# Designing a helical minibinder against a molybdate transporter ATPase

The binder covered a patch of strands and loops on the ATPase component of an ABC-type molybdate transport system from Echinicola, possibly a single domain of that protein. Nonpolar side chains lay there among charged residues and exposed backbone. The binder had 85 residues, and its first helix supplied most of the contacts.

Target sequence: MNKFTGHIKDINSSDQMSLVTIQLQGDVAIQSLVIDTPTTAPYLQKGSPIEVLFKETEVLIGTSVPKNWSIENNIAGHIVAIKPGKLLSRLRIETASGVLVALISTESLTSLALALDMAVVAAIKTNEVMLSPL

Starting design: SNLTPEEREKVEIMFDIAFSQVSNLYIYHKAEAQGIKEPTLAEEQAIVSPAKLESIREKLRAEYIAAGGRISEAEMMAKFTAYAQ

Predicted starting complex, target first:
Amino acid sequence: MNKFTGHIKDINSSDQMSLVTIQLQGDVAIQSLVIDTPTTAPYLQKGSPIEVLFKETEVLIGTSVPKNWSIENNIAGHIVAIKPGKLLSRLRIETASGVLVALISTESLTSLALALDMAVVAAIKTNEVMLSPL
Amino acid sequence: SNLTPEEREKVEIMFDIAFSQVSNLYIYHKAEAQGIKEPTLAEEQAIVSPAKLESIREKLRAEYIAAGGRISEAEMMAKFTAYAQ
């Protein structure tokens, strides 16, 4: 599980859902889609401290951000560790907000020729990003 | 509940997202309380078995739809916690 601490920078609510922007360390922002609003969840306020969580299995790794693509969270970093397995490989990515972990297929590791010190982008869908009030 | 088919579909999508987040947070926080920072799949399933998780999902889905999607994440977490015990 990836876990980062930040604060709520912005909230855009419609119906019973909110798209929440969280400011992390290192000028990194991440968006989370939650099924709450400021009315139903008092912690949904600008400036509120928050933990951000997302699964290692939900992190996509690319060598660049595609020009036209639907994933809003794209975090730049570089590979600092690779733990290869037969089917799954774990990557540790140094980012401006700290170390991010991705669990990807070993086939993807090989086909993308991912290696130590390589610049990469970690992508996460907004609905896979969870919020935990502090 | 007296949801239209369109309202029912929206409420079910909202439930799927909210339940996924609540269940993952529950399992993570339980693992952390046991001193497990990075639980394996087996350790996650030991906290809530797949059969138990599906049973909880069915109960909460019915309640969520009956409430017209008007259950907060905090309330869903409390209900999940009660059913997981």
């Amino acid at each position: 599980m990836n876990k980062f601490t930040g604060h709520i920078k912005d909230i855009n609510s419609s119906d019973q859902m909110s798209l929440v922007t969280i400011q992390l360390q290192g000028d990194v922002a991440i968006q989370s889609l939650v099924i709450d609003t400021p009315t139903t969840a008092p912690y949904l306020q600008k400036g509120s401290p928050i933990e951000v969580l997302f699964k290692e299995t939900e992190v996509l790794i690319g060598t660049s951000v595609p020009k036209n693509w639907s994933i809003e969270n794209n975090i730049a970093g570089h590979i600092v560790a690779i733990k290869p397995g037969k089917l799954l490989s774990r990557l540790r990515i140094e980012t401006a907000s700290g170390v991010l972990v991705a669990l990807i297929s070993t086939e993807s590791l090989t086909s993308l020729a991912l290696a130590l010190d390589m610049a990469v982008v970690a992508a996460i869908k907004t609905n896979e990003v969870m919020l935990s009030p502090l | 509940s007296n949801l239209t088919p369109e309202e029912r579909e929206k409420v079910e999508i909202m439930f799927d997202i909210a339940f996924s987040q609540v269940s993952n947070l529950y399992i993570y926080h339980k693992a952390e309380a046991q001193g497990i920072k990075e639980p394996t799949l087996a350790e996650e399933q030991a906290i809530v078995s797949p059969a138990k998780l599906e049973s909880i999902r069915e109960k909460l889905r019915a309640e969520y739809i009956a409430a017209g999607g008007r259950i907060s994440e905090a309330e869903m977490m409390a209900k999940f916690t009660a059913y997981a015990q």

All structures and binding outcomes described here were predicted by computer, and none was measured. Each variant was built on the current lead, the best design up to that point, and compared with it.

## 1. Q21L

Q21L gave a large predicted loss. The binder's Gln21 had hydrogen-bonded to the backbone of target Leu33 and Asn127 while resting against target Met130. Leucine has no amide to make such bonds, a likely reason why the variant could not be placed confidently on the target.

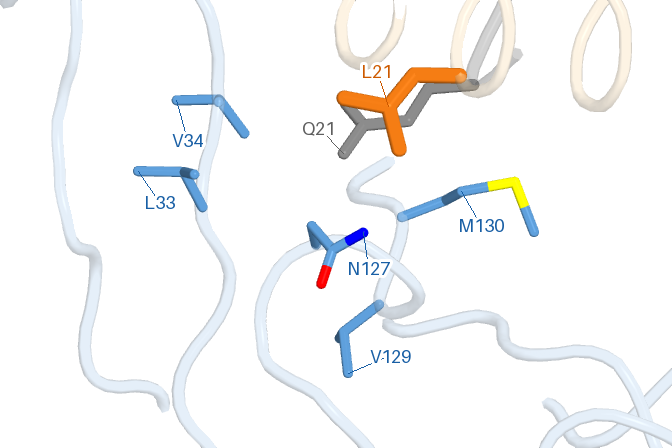
Q21L near target Leu33, Asn127 and Met130, with the old side chain gray, the new one orange and target residues blue. Here and below, any dashes link polar atoms that lie close in one sampled model; a bond that most other predictions lack is treated as absent in the text.

## 2. L25W

The calculation strongly disfavored L25W. Binder Leu25, in the first helix, had packed against target Met130. No reliable complex emerged with tryptophan, whose broad ring may have been too large for the space.

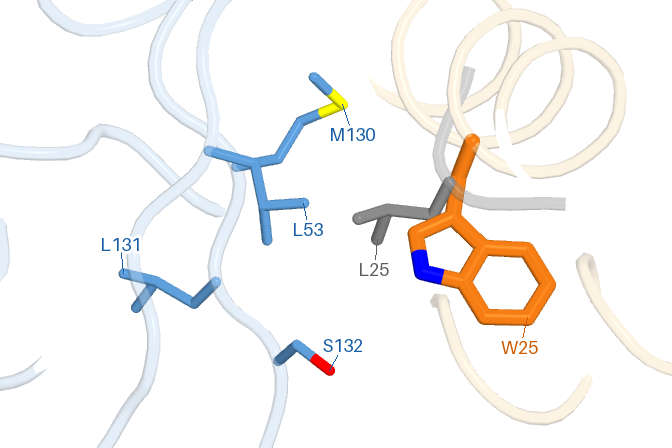
L25W beside target Leu53, Met130, Leu131 and Ser132.

## 3. E32K

E32K scored about level with the current lead and was not kept. A salt bridge to target Lys3 gave way to two neighboring positive charges, and binder Tyr28 lost its hydrogen bond to the same lysine. Neither bond appeared essential, perhaps because water competes well for such interactions.

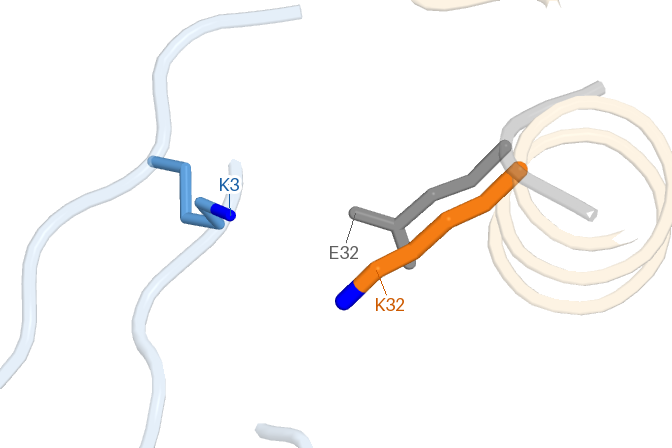
E32K with target Lys3.

## 4. L25A

L25A was expected to be a much weaker binder. Its position on the target was uncertain, but alanine probably fell short of target Met130, which leucine had reached. Together with the tryptophan result, this suggested a need for a nonpolar side chain of intermediate size.

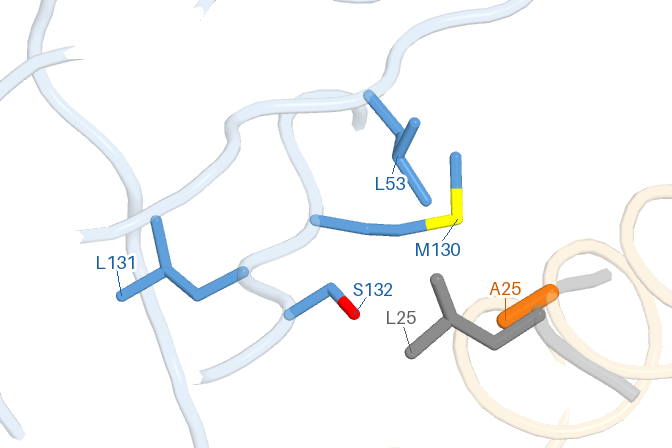
L25A beside target Leu53, Met130, Leu131 and Ser132.

## 5. Y28L

Y28L scored below the current lead. The binder's tyrosine had lain against target Met1, Lys3 and Leu53 and hydrogen-bonded to Lys3, whereas leucine reached only Met1. Binder His29 also lost its bond to target Ser132. Since the tyrosine's hydrogen bond had been dispensable in variant 3, the ring's coverage probably mattered more.

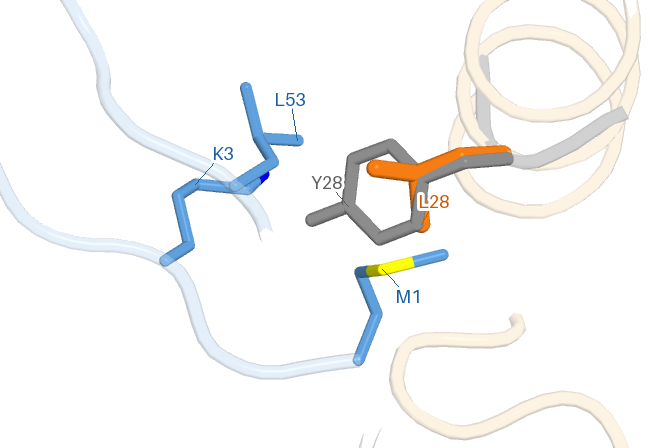
Y28L with target Met1, Lys3 and Leu53.

## 6. M14L+Y28L

M14L+Y28L brought a large predicted loss. Binder Leu14 retained methionine's contacts with target Gln16, Met17 and Ile35, while the losses around positions 28 and 29 recurred. A new salt bridge joined binder Glu44 to target Lys55. The drop exceeded that for Y28L alone, suggesting an added cost from M14L that the contacts did not explain.

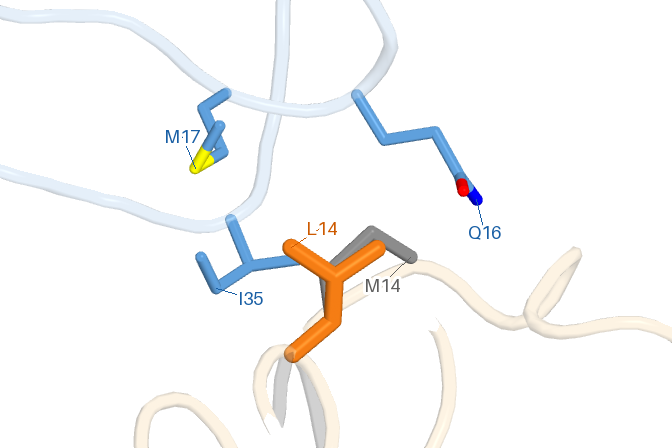
M14L with target Gln16, Met17 and Ile35.

## 7. R70K+E73Q

R70K+E73Q was favored by the calculation and became the current lead. Binder position 70, in a loop, only grazed target Gln16 with either side chain. In the fourth helix, Glu73 had held a negative charge near target Asp36. Neutral Gln73 kept the backbone hydrogen bond to Asp36, packed against target Ile35, and bonded to the Ile35 backbone through both its side chain and its main chain.

Nearby, binder Ser72 met target Thr40 and binder Ala74 formed a backbone bond to Asp36, although binder Met14 left target Gln16. Relief of charge repulsion was a plausible explanation, but neither substitution was tested alone.

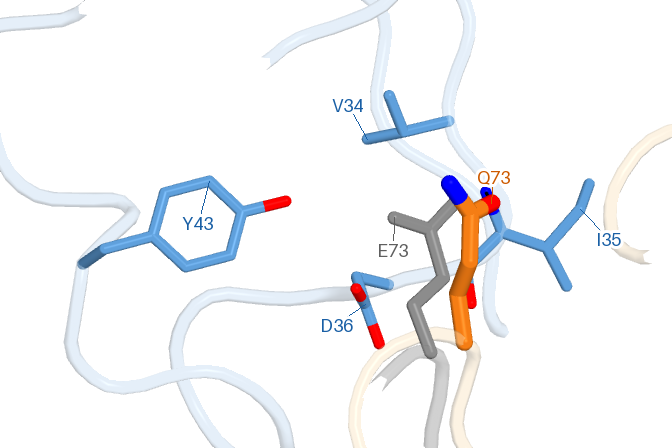
E73Q with target Val34, Ile35, Asp36 and Tyr43.

## 8. E38K

E38K made no appreciable difference to the prediction and was set aside. In a binder loop, Glu38 had hydrogen-bonded to the backbone of target Met1 while sitting near the like charge of target Glu56. Lysine lost that bond and approached target Arg92, apparently trading one repulsion for another.

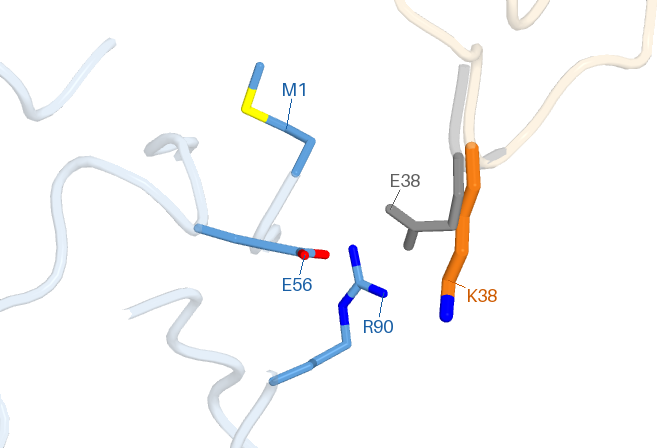
E38K with target Met1, Glu56 and Arg90.

## 9. H29N+K70N

H29N+K70N was expected to bind more weakly. The shorter Asn29 made no lasting target contact, forfeiting histidine's hydrogen bond to target Ser132. Binder Asn70, like the lysine before it, merely brushed target Gln16. The missing bond was the more visible cause, though the paired substitutions left this unresolved.

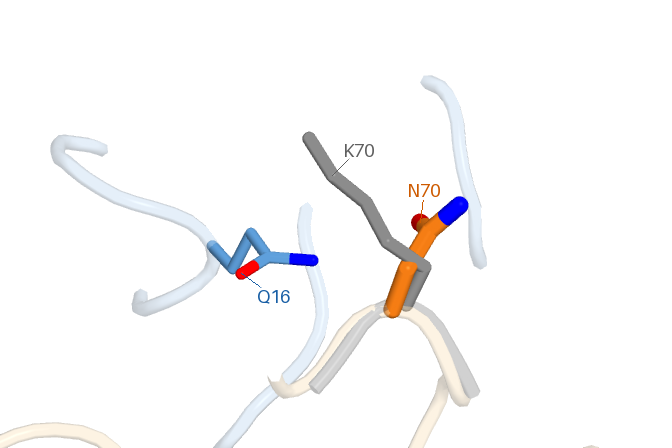
K70N near target Gln16.

## 10. Q21V

The calculation disfavored Q21V. Valine still touched target Met130 but could not bond to the backbone of target Leu33 and Asn127. Binder Gln73 also lost its bonds to target Ile35, as did binder Ala74 to target Asp36. With leucine and valine both unfavorable, the glutamine amide appeared to anchor the helix.

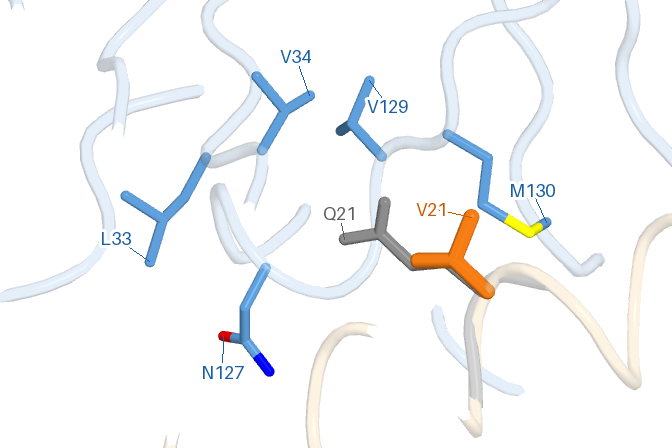
Q21V with target Leu33, Asn127 and Met130.

## 11. M14I

M14I produced a predicted loss. Isoleucine stayed against target Ile35 but no longer reached target Met17, and binder Lys10 stopped packing against target Asp15. Methionine's flexible, unbranched chain may have fitted best here, consistent with the apparent cost of leucine in variant 6.

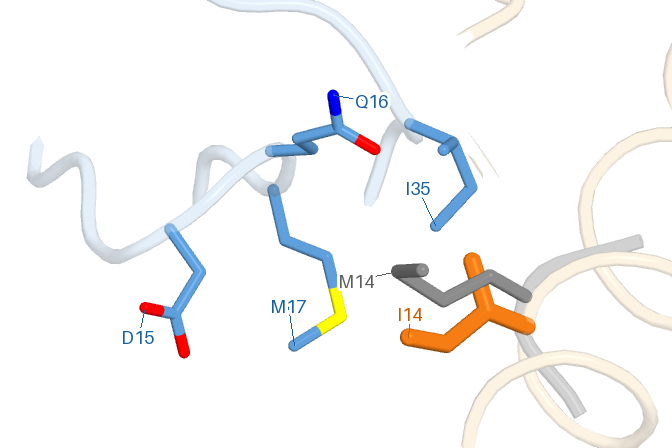
M14I with target Asp15, Gln16, Met17 and Ile35.

## 12. I65M

I65M scored much like the current lead, which was retained. Neither side chain at this position in the binder's third helix held a persistent target contact. Binder Met14 shifted from target Met17 to Gln16 without evident consequence.

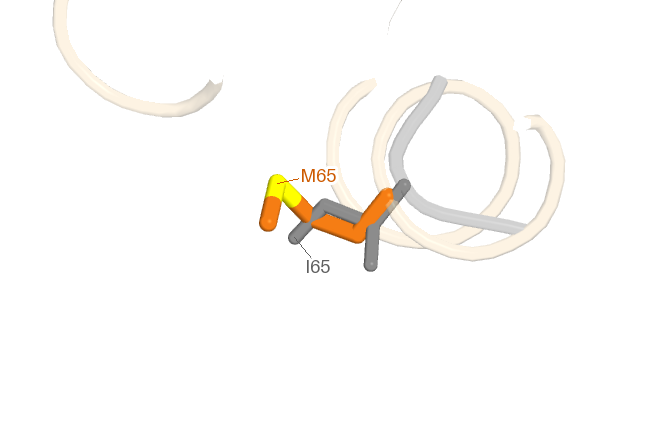
I65M, with no target residue near enough to draw.

## 13. I17W

I17W scored far below the current lead. Binder Ile17 had touched only target Ile35, while tryptophan extended to target Met17, Leu33 and Asn127 as well. However, binder Met14 lost Met17 and Ile35 and moved to target Gln16, and binder Lys10 no longer packed against target Asp15. The large ring seemed to win its contacts by displacing its neighbors.

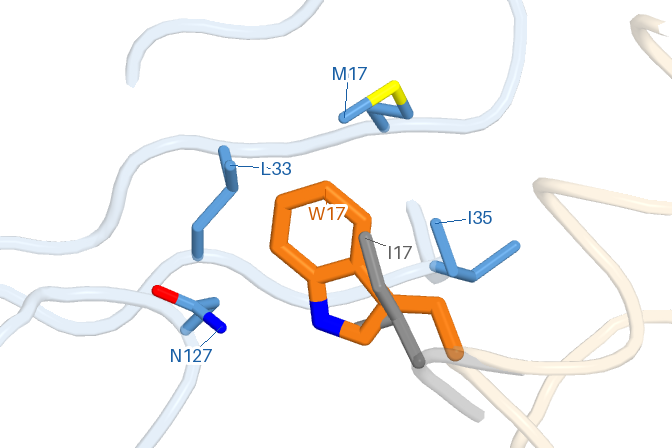
I17W with target Met17, Leu33, Ile35 and Asn127.

## 14. Q73F

Q73F was predicted to weaken binding. Phenylalanine lay against target Asp36 but gave up glutamine's hydrogen bonds and its packing on target Ile35. Binder Ser72, Tyr28 and His29 lost contact with target Thr40, Lys3 and Ser132, respectively, while binder Met14 regained target Gln16. Removing the original negative charge was evidently not enough, and a polar side chain seemed better suited to this exposed backbone.

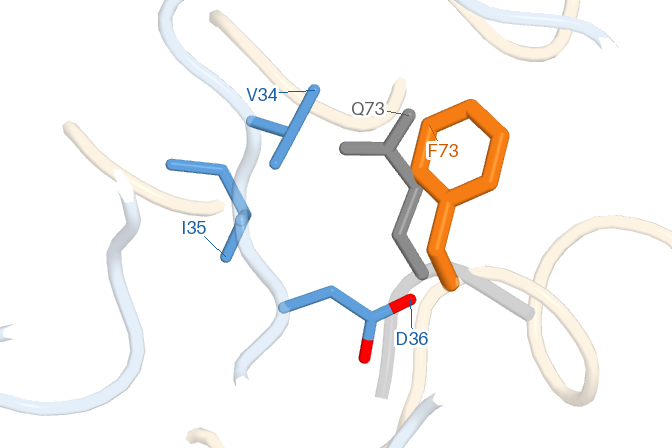
Q73F with target Val34, Ile35 and Asp36.

## 15. S20K

S20K yielded a predicted gain and was carried forward. Binder Ser20, in the first helix, had made no sustained target contact. The longer, positively charged lysine formed salt bridges with target Glu58 and Glu128. Pairing with these acidic residues probably outweighed the lost packing between binder Lys10 and target Asp15.

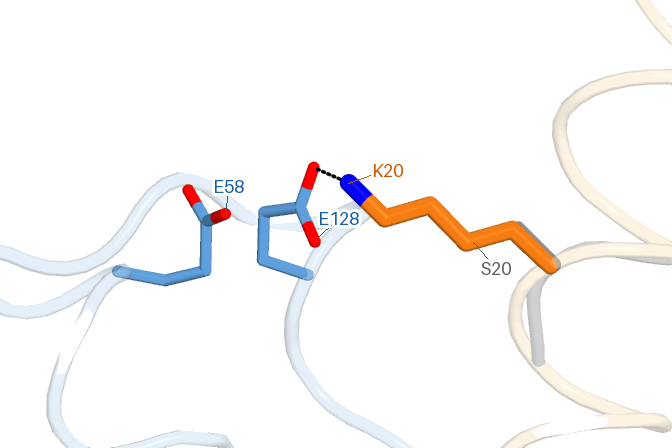
S20K with target Glu58 and Glu128.

## 16. Y64M

Y64M scored above the current lead and replaced it. Tyr64, in the binder's third helix, had only skimmed target Ile35, and methionine made no regular target contact. Binder Met14 regained target Gln16, but that had also happened in neutral and disfavored variants, so the contacts left the gain unexplained.

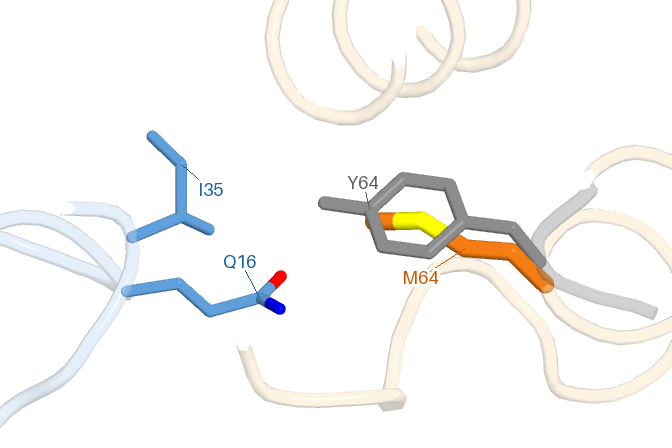
Y64M near target Gln16 and Ile35.

## The final design

The best design carried S20K+Y64M+R70K+E73Q. It was expected to be a much stronger binder than the starting design, and its interface was modelled with confidence.

Final sequence: SNLTPEEREKVEIMFDIAFKQVSNLYIYHKAEAQGIKEPTLAEEQAIVSPAKLESIREKLRAEMIAAGGKISQAEMMAKFTAYAQ

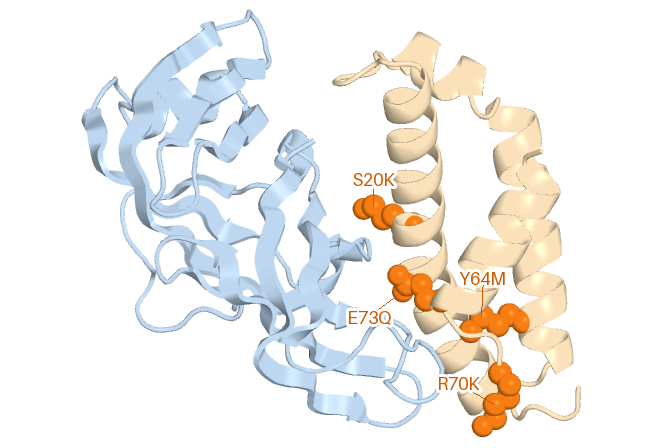
The final complex, with the target pale blue, the binder pale orange and side chains that differ from the start as orange spheres.

## What the predictions favor on this surface

The predictions favored a first helix with closely fitted side chains. These were flexible Met14 against target Met17 and Ile35, compact Ile17 against target Ile35, medium-sized Leu25 against target Met130, and aromatic Tyr28 across target Met1, Lys3 and Leu53.

Exposed target backbone was best served by amides, with binder Gln21 bonding to Leu33 and Asn127 and binder Gln73 to Ile35. A lysine at binder position 20 complemented target Glu58 and Glu128. Binder His29 at target Ser132 and Met64 were also worth keeping, although the role of each was less certain. Charge reversals at binder positions 32 and 38 mattered little.

The calculations argued against nonpolar replacements for either glutamine, tryptophan at 17 or 25, smaller side chains at 25 or 28, and branching at 14. An acidic residue facing target Asp36 was probably also best avoided.